# Design review: a nanobody against ribosomal protein S17

The target was ribosomal protein S17 from Pseudogymnoascus.

Target sequence: MSAPQSRVINAVVLTAGLMQKTVKVRIGGQKWNKHVRKYFNYPQTVLVHDPRSSLRAGDIIEISSGWRVSKSVRHVVSRIIAPFGEPIEARPSVMTEVERLEERRLKKEAKQLRRAKIGTEEKIEENA

Starting nanobody, numbered sequentially rather than by an antibody scheme: EVQLVESGGGLVQAGGSLRLSCVASGITISNSIMAWYRQPPGNERDWVATIRGGRTYYADSVKGRFTVSRDNAKNTLYLQMNSLEPEDTATYYCWDLNFNIWGQGTLVTVSS

Structure prediction before any mutation:
């Protein structure tokens, strides 16, 4: 119970621009080494959704878990803590949770419209 | 084993100053990315300041009033807080990115 109660996850961006709207980040960690009998840092790598491509390699960021985009992408950026190189003002703004929810809603609506259109076209073809 | 312990919190009047300390044990902080966060009563934890190498970064709400620094010989991270306001009332937490660990926090109360 010594850990903070909020779900704050911090990471360093390892690569950006190699995947569309996805960055690879390093999350810190620790692991016991029985041979030397001490803890060592044990970083883990995860993929993070970056919907406006706001992140650059070397950035220190906050990420939120529980935002599933795909099988492999379960985190999303919530804030840039320490920009590397390009200042925050020169970048696309980090998408807020409200904005992300709205984007997801609009994409769902657009997908439903496309599927309805495909179904209508199939009906016309069958009747012809 | 690996531990961060904050201290220096307390009750202070608005306009006053405090210096928080975060002593690390089981790790060496000299090359780590270190940060201070705070959690106001009833609110989520919020970022305050970060030190990375020789560079420091601050949230807009504390810029110019707070200074983060590191004493490598004492393996200690500091947060100098000046011109304190009641809105600075929070539990302050130290964080190390490399080991991804948090301290237990130290309470700062700023009275008007």
């Amino acid at each position: 119970m010594s850990a903070p109660q909020s779900r704050v996850i911090n990471a360093v961006v390892l690569t950006a621009g190699l995947m569309q709207k996805t960055v690879k980040v390093r999350i810190g960690g620790q692991k016991w080494n029985k041979h030397v009998r001490k803890y060592f840092n044990y970083p883990q790598t995860v993929l993070v959704h970056d919907p406006r491509s706001s992140l650059r390699a070397g950035d220190i960021i906050e990420i939120s878990s529980g935002w599933r985009v795909s099988k492999s992408v379960r985190h999303v950026v919530s804030r840039i803590i320490a920009p590397f190189g390009e200042p925050i003002e020169a970048r696309p703004s980090v998408m807020t949770e409200v904005e992300r929810l709205e984007e997801r809603r609009l994409k769902k609506e657009a997908k439903q419209l496309r599927r309805a259109k495909i179904g209508t076209e199939e009906k016309i073809e069958e009747n012809a | 084993e690996v531990q961060l312990v904050e201290s220096g919190g307390g009750l202070v009047q608005a306009g006053g100053s405090l210096r928080l300390s975060c002593v690390a044990s089981g790790i060496t902080i000299s090359n780590s990315i270190m940060a201070w966060y705070r959690q106001p009563p009833g609110n989520e934890r919020d970022w305050v300041a970060t030190i990375r190498g020789g560079r420091t970064y601050y949230a807009d709400s504390v810029k110019g009033r707070f200074t983060v620094s590191r004493d490598n010989a004492k393996n200690t991270l500091y947060l100098q807080m000046n011109s304190l306001e009641p809105e600075d009332t929070a539990t302050y937490y130290c964080w190390d990115l490399n080991f991804n660990i948090w301290g237990q926090g130290t309470l700062v109360t700023v009275s008007s």

None of these binders was made or tested; all structures and binding effects were predicted.

## The binder's CDR loops

The first candidate combined W95G, F99G and I101P, and its predicted affinity came out behind that of the starting design. In CDR3, Trp95 had rested against the target's Asn10, Phe99 had covered the target's Gln30, Phe40 and Asn41, and Ile101 had grazed that same Gln30. The variant could not be placed reliably. Losing two aromatic rings and altering the loop's flexibility were both plausible causes.

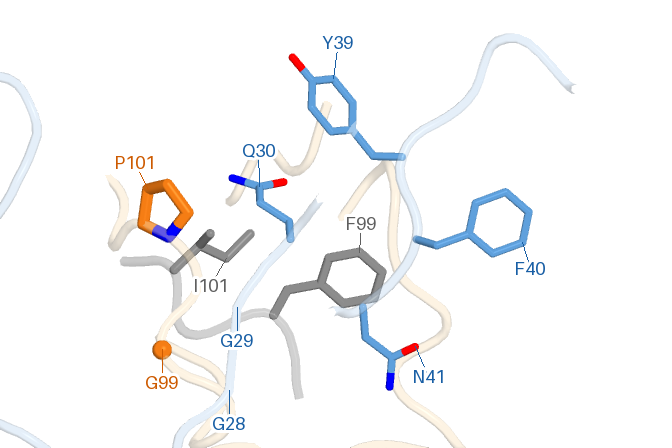
F99G and I101P overlaid on the earlier pose near target Gln30, Phe40 and Asn41, with old side chains gray, new ones orange and target residues blue. Throughout, dashed lines are the polar contacts of just the one model drawn; the discussion ignores those that don't recur across predictions.

Predicted affinity after Y57S and N98L stood below that of the working design, still the starting sequence. Tyr57 in CDR2 had lain against the target's Ala82 and Pro83, while Asn98 in CDR3 had shared a backbone hydrogen bond with the target's Gly29. No dependable binding geometry emerged, and neither change could be blamed alone.

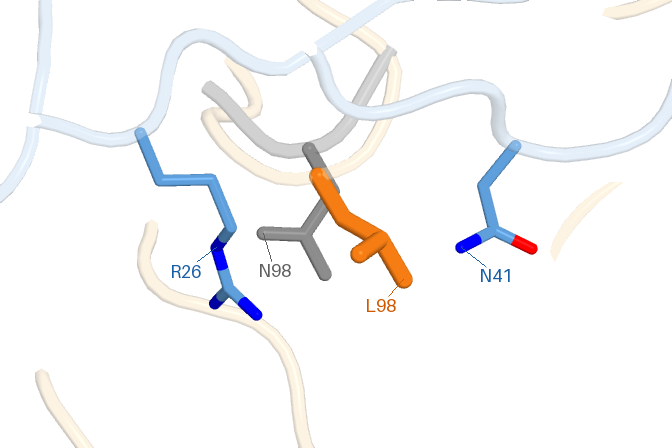
N98L near target Arg26 and Asn41.

Computed affinity following Y57E turned out about unchanged, and the change was not kept. Glutamate only brushed the target's Pro83. Binder Tyr37 lost its hydrogen bond to target Glu62, and binder Asp46 its salt bridge to target Arg79. New contacts from binder Trp47 and Arg55 to target Ala82 and Phe84, respectively, may have compensated.

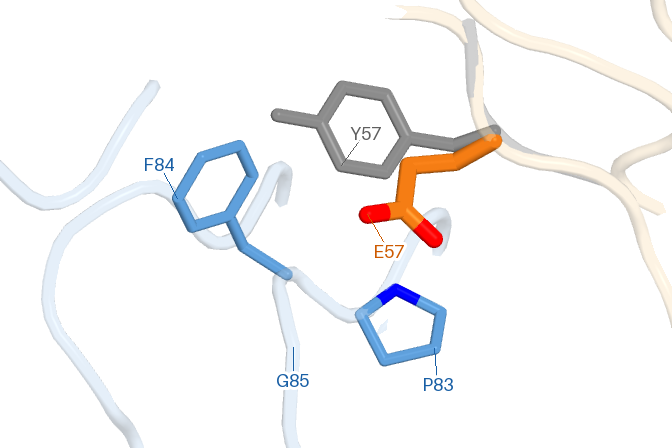
Y57E near target Pro83 and Phe84, with the old binder overlaid on the new pose.

I33L, F99L and N100L together yielded a binder predicted to be looser. Ile33 in CDR1 had touched the target's Ile60, and Asn100 in CDR3 had hydrogen-bonded to the backbone of the target's Gly28. Leucine could supply neither an amide at 100 nor a ring at 99, which may have mattered, but the variant's placement was too uncertain to tell.

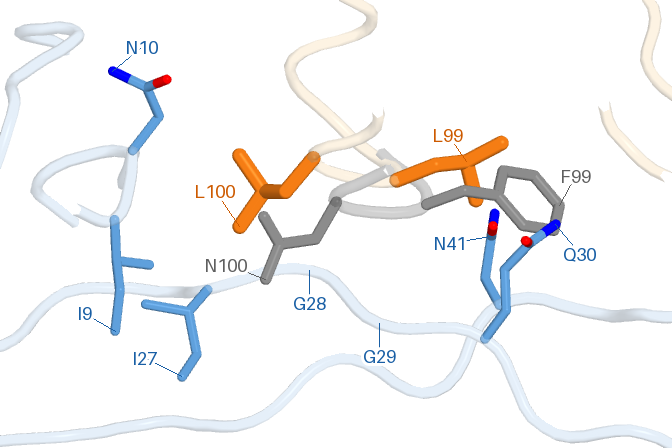
N100L and F99L near target Gly28, Gln30 and Asn41.

The modelled outcome of R52M with L97M was a less stable complex. Arg52 in CDR2 had hydrogen-bonded to the backbone of target Gly58 and leaned on target Ile60, while Leu97 in CDR3 had met target Val12. The new contacts could not be established, although methionine lacks the hydrogen-bond donors of an arginine side chain.

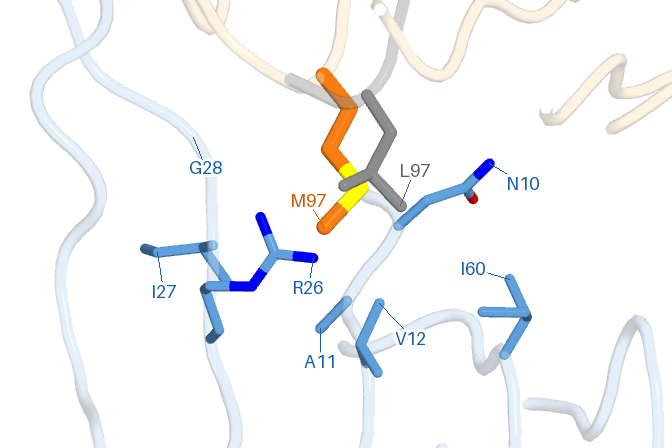
L97M near target Asn10, Val12 and Ile60.

With Y57F, F99Y and N100T applied, contact with the target was expected to weaken. These changes removed a hydroxyl beside target Pro83, added one to the ring facing target Phe40, and shortened the polar side chain at target Gly28. Though chemically modest, together they left no trustworthy model of the complex.

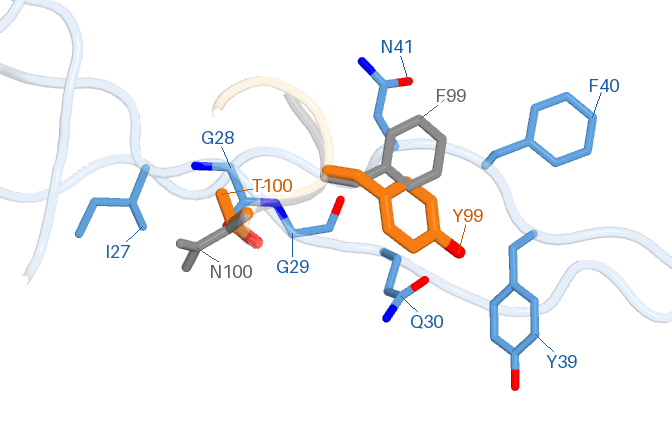
F99Y and N100T overlaid on the earlier pose near target Gly28, Gln30 and Phe40.

The predicted affinity of the candidate with I33V and Y57G came out about even with the working design, which stayed in place. Val33 preserved the contact with target Ile60, whereas Gly57 gave up those with target Ala82 and Pro83. Either both changes mattered little or their effects cancelled.

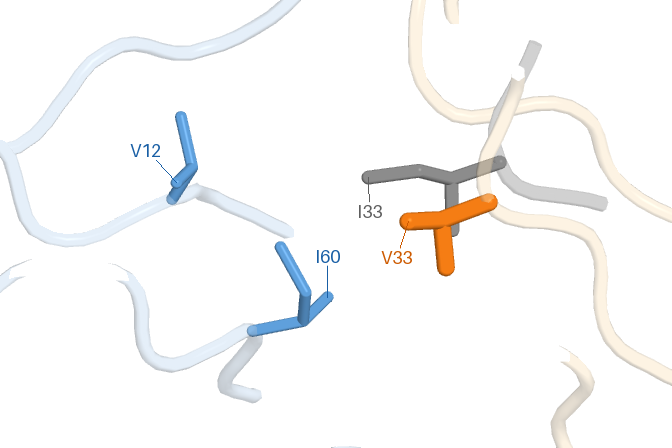
I33V near target Val12 and Ile60.

## Around the target's Phe40 and Ile60

Predicted affinity after R55Y and F99W stood above that of the working design, and both changes were carried forward. Position 55 in CDR2 made no lasting target contact with either side chain. Trp99 kept the target's Gln30, Phe40 and Asn41 and also reached its Tyr39. Binder Leu97 gained contact with target Asn10, and binder Asn98 a backbone hydrogen bond to target Asn41. The broader indole ring was the likelier contributor, though it was not tried alone.

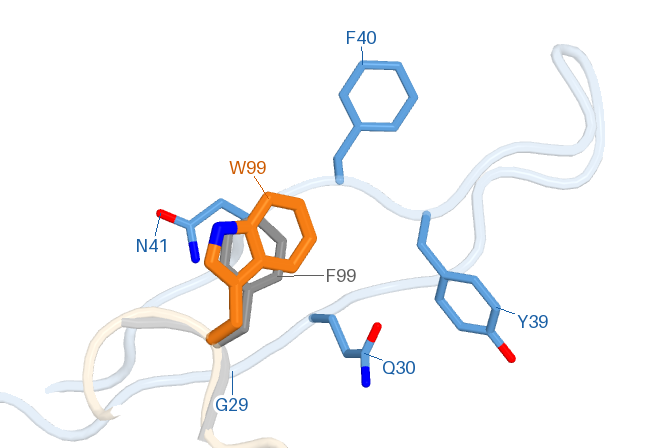
F99W near target Gln30, Tyr39, Phe40 and Asn41.

Computed affinity following I33V alone turned out far higher, and valine entered the working design. Like isoleucine, it sat against target Ile60. Binder Arg52 gained packing and a hydrogen bond to the backbone at target Ala82, and binder Tyr37 settled against target Glu62, while binder Leu97 left target Val12. Trimming one carbon may have let the surrounding surfaces fit more closely. Earlier, Y57G or the different background could have hidden this benefit.

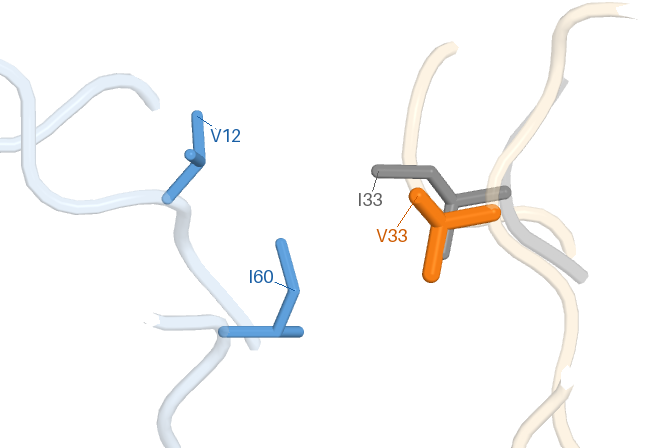
I33V beside target Val12 and Ile60.

T56P yielded a binder predicted to be far looser. Neither residue at this CDR2 position held a contact with the target, and the only loss was between binder Tyr37 and target Glu62. The contacts did not explain so large a drop; proline may have strained the loop's backbone.

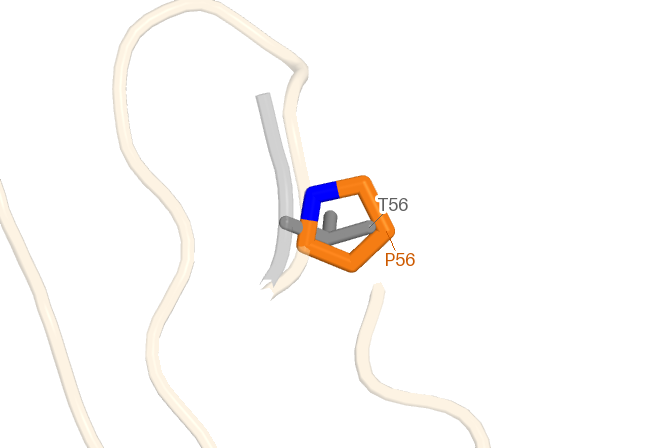
T56P, with no target residue close enough to be drawn.

The modelled outcome of V33I with L97D was a much less stable complex. Leu97 had lain against target Ala11 and Ile60, whereas aspartate formed a salt bridge with target Arg26. Ile33 still met target Ile60, but the contacts that had arrived with valine disappeared. The salt bridge apparently could not offset the reversion, the lost hydrophobic packing, or both.

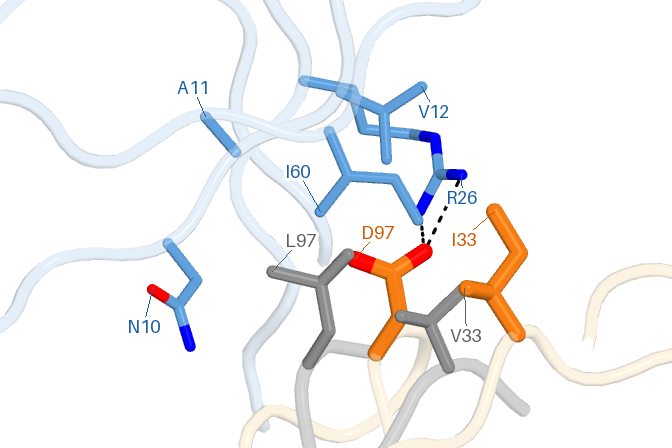
L97D and V33I near target Ala11, Arg26 and Ile60.

## The target backbone at Gly58 and Gly29

With R52M and N98D applied, binding was expected to weaken sharply. Binder Arg52 had been hydrogen-bonding to the backbone of target Gly58, Ala82 and Pro83, and lying against target Ile60, Ala82 and Phe84. Binder Asn98 had made a backbone hydrogen bond to target Asn41. The variant had no reliable placement, and either the lost donors or the added negative charge could have contributed.

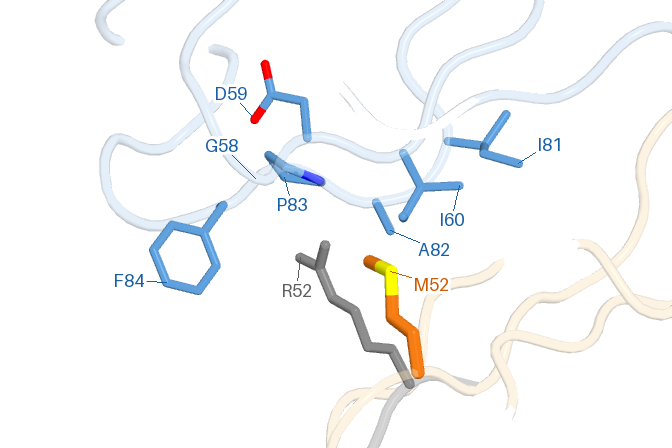
R52M overlaid on the earlier pose near target Gly58, Ile60 and Ala82.

The predicted affinity of the R52W candidate came out far behind the working design. Its binding geometry was also uncertain, but this single change isolated position 52. A bulky, rigid indole probably could not reproduce arginine's flexible reach to the target's backbone carbonyls.

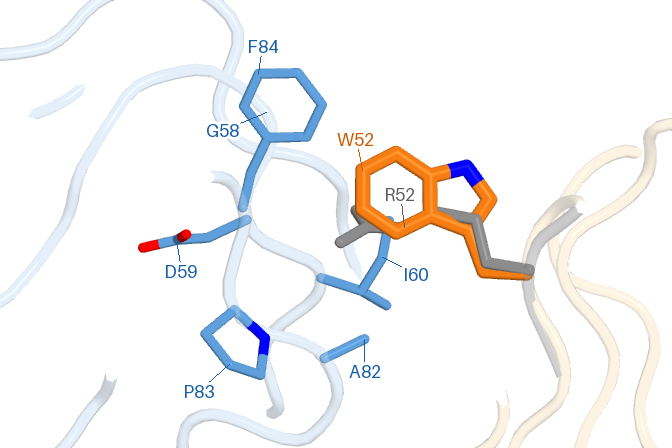
R52W overlaid on the earlier pose near target Gly58, Ala82 and Phe84.

Predicted affinity after T28D, I29F and N98K stood above that of the working design, and all three were kept. Positions 28 and 29 in CDR1 had no persistent target contact before or after. Lys98 retained the backbone hydrogen bond to target Asn41, added packing against that residue, and paired its backbone with target Gly29. Binder Arg52 meanwhile let go of target Ala82 and Pro83. Lysine's long side chain may have seated CDR3 better, although indirect help from CDR1 remained possible.

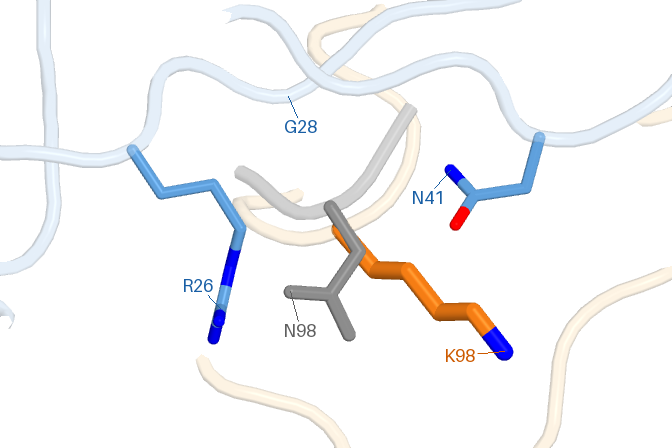
N98K near target Arg26, Gly28 and Asn41.

Computed affinity following R52F and W95L turned out far lower. Phe52 lost arginine's hold on target Gly58 and Ile60, and the smaller Leu95 only skimmed target Asn10. Binder Thr50 lost its hydrogen bond to the backbone of target Ile81, and binder Lys98 its backbone bonds. New contacts from binder Leu97 and Asn100 to target Asn10 apparently fell short of compensating.

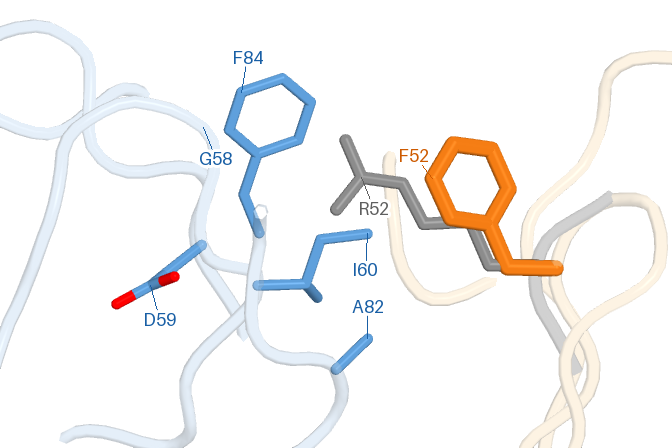
R52F near target Gly58, Ile60 and Phe84.

D28T, K98F and W99F yielded a binder predicted to be looser. Binder position 28 stayed out of contact. Phe98 lost the backbone bonds and scarcely reached target Asn41, while Phe99 only grazed target Gly29, Gln30 and Asn41. This loosening of CDR3 seemed to outweigh gains by binder Arg52 at target Ala82 and binder Trp95 at target Ile60.

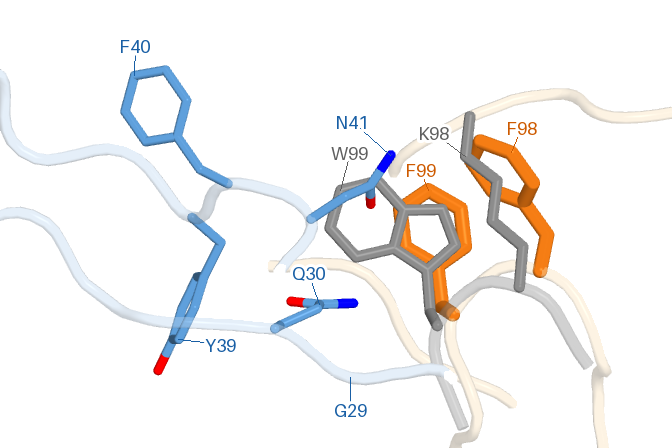
W99F and K98F near target Gln30, Phe40 and Asn41.

## The target's Ala82 and Pro83

The modelled outcome of Y57F was a complex of about the same stability, so tyrosine stayed. Phenylalanine still covered target Ala82 and Pro83 but could not hydrogen-bond to the latter's backbone, suggesting that the hydroxyl contributed little.

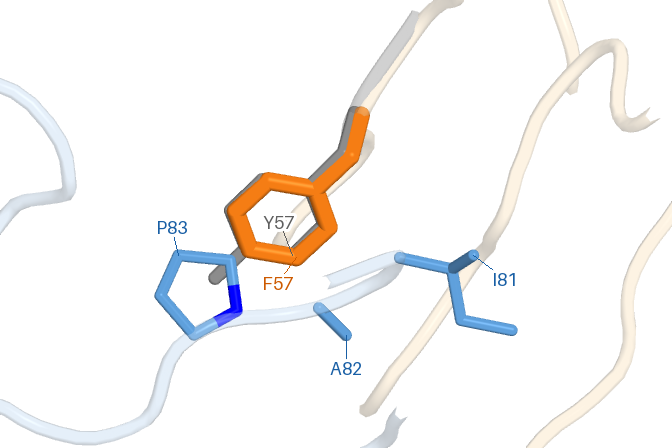
Y57F near target Ile81, Ala82 and Pro83.

With Y57W and W99Y applied, contact with the target was expected to weaken. Trp57 kept the packing against target Ala82 and Pro83 without the hydrogen bond. Tyr99 lost target Phe40 and only brushed target Gln30 and Asn41, and binder Lys98 lost its contacts too. Since the hydroxyl at 57 had seemed dispensable, the smaller ring at 99 was the likelier cause.

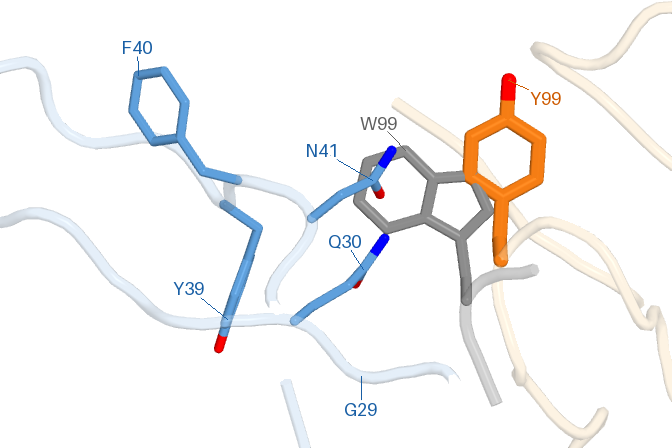
W99Y near target Gln30, Phe40 and Asn41.

The predicted affinity of the candidate with Y57L and N100L came out far behind the working design. It gave up the ring against target Ala82 and Pro83 and the amide that had bonded to the backbone of target Gly28. With no credible model of the complex, the two losses could not be separated.

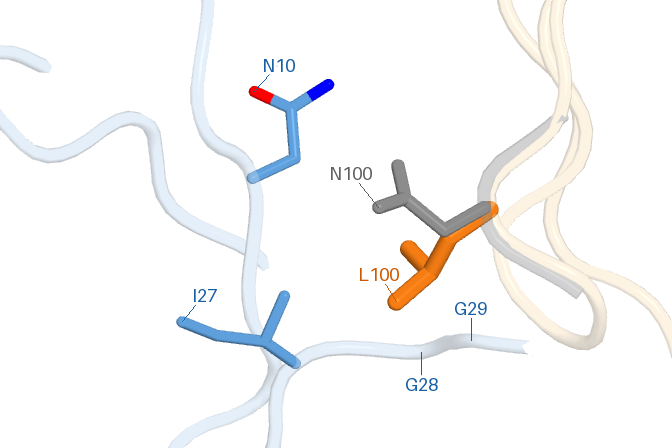
N100L overlaid on the earlier pose near target Asn10, Gly28 and Gly29.

## The whole interface

The best design carried T28D, I29F, I33V, R55Y, N98K and F99W. Its interface was modelled with confidence, and it was predicted to bind far better than the starting nanobody.

Final sequence: EVQLVESGGGLVQAGGSLRLSCVASGIDFSNSVMAWYRQPPGNERDWVATIRGGYTYYADSVKGRFTVSRDNAKNTLYLQMNSLEPEDTATYYCWDLKWNIWGQGTLVTVSS

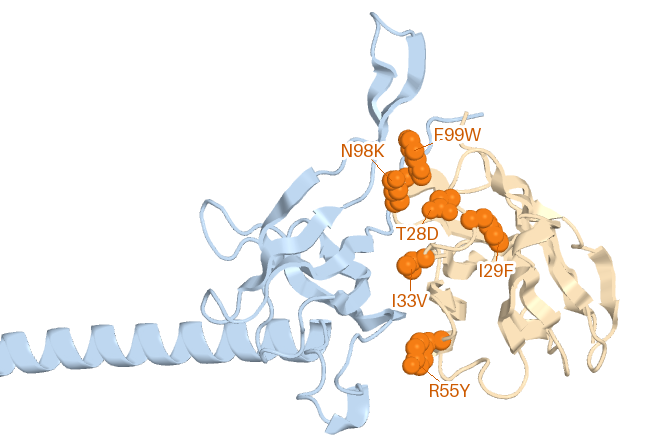
The final complex, with the target pale blue, the binder pale orange and side chains that differ from the start as orange spheres.

The predictions favored a binder with a small valine at 33 beside target Ile60 and an arginine at 52 reaching the target's backbone, each supported by a single change. In CDR3, where changes always came in groups, they favored tryptophan at 95 against target Asn10, leucine at 97 against target Ile60, lysine at 98 along target Asn41, tryptophan at 99 across target Gln30, Phe40 and Asn41, and asparagine at 100 by target Gly28. Binder position 57 was more tolerant, accepting phenylalanine or, in the starting background, glutamate.

The binder's Tyr37, Asp46, Trp47, Thr50 and Trp102 completed the interface at target Val8, Asn10, Arg79 and Ile81, but were never varied. The predictions argued against proline at binder position 56, hydrophobic replacements for Arg52, and combinations that shrank the rings at 95 or 99, put an acid at 97 or 98, or replaced Asn100.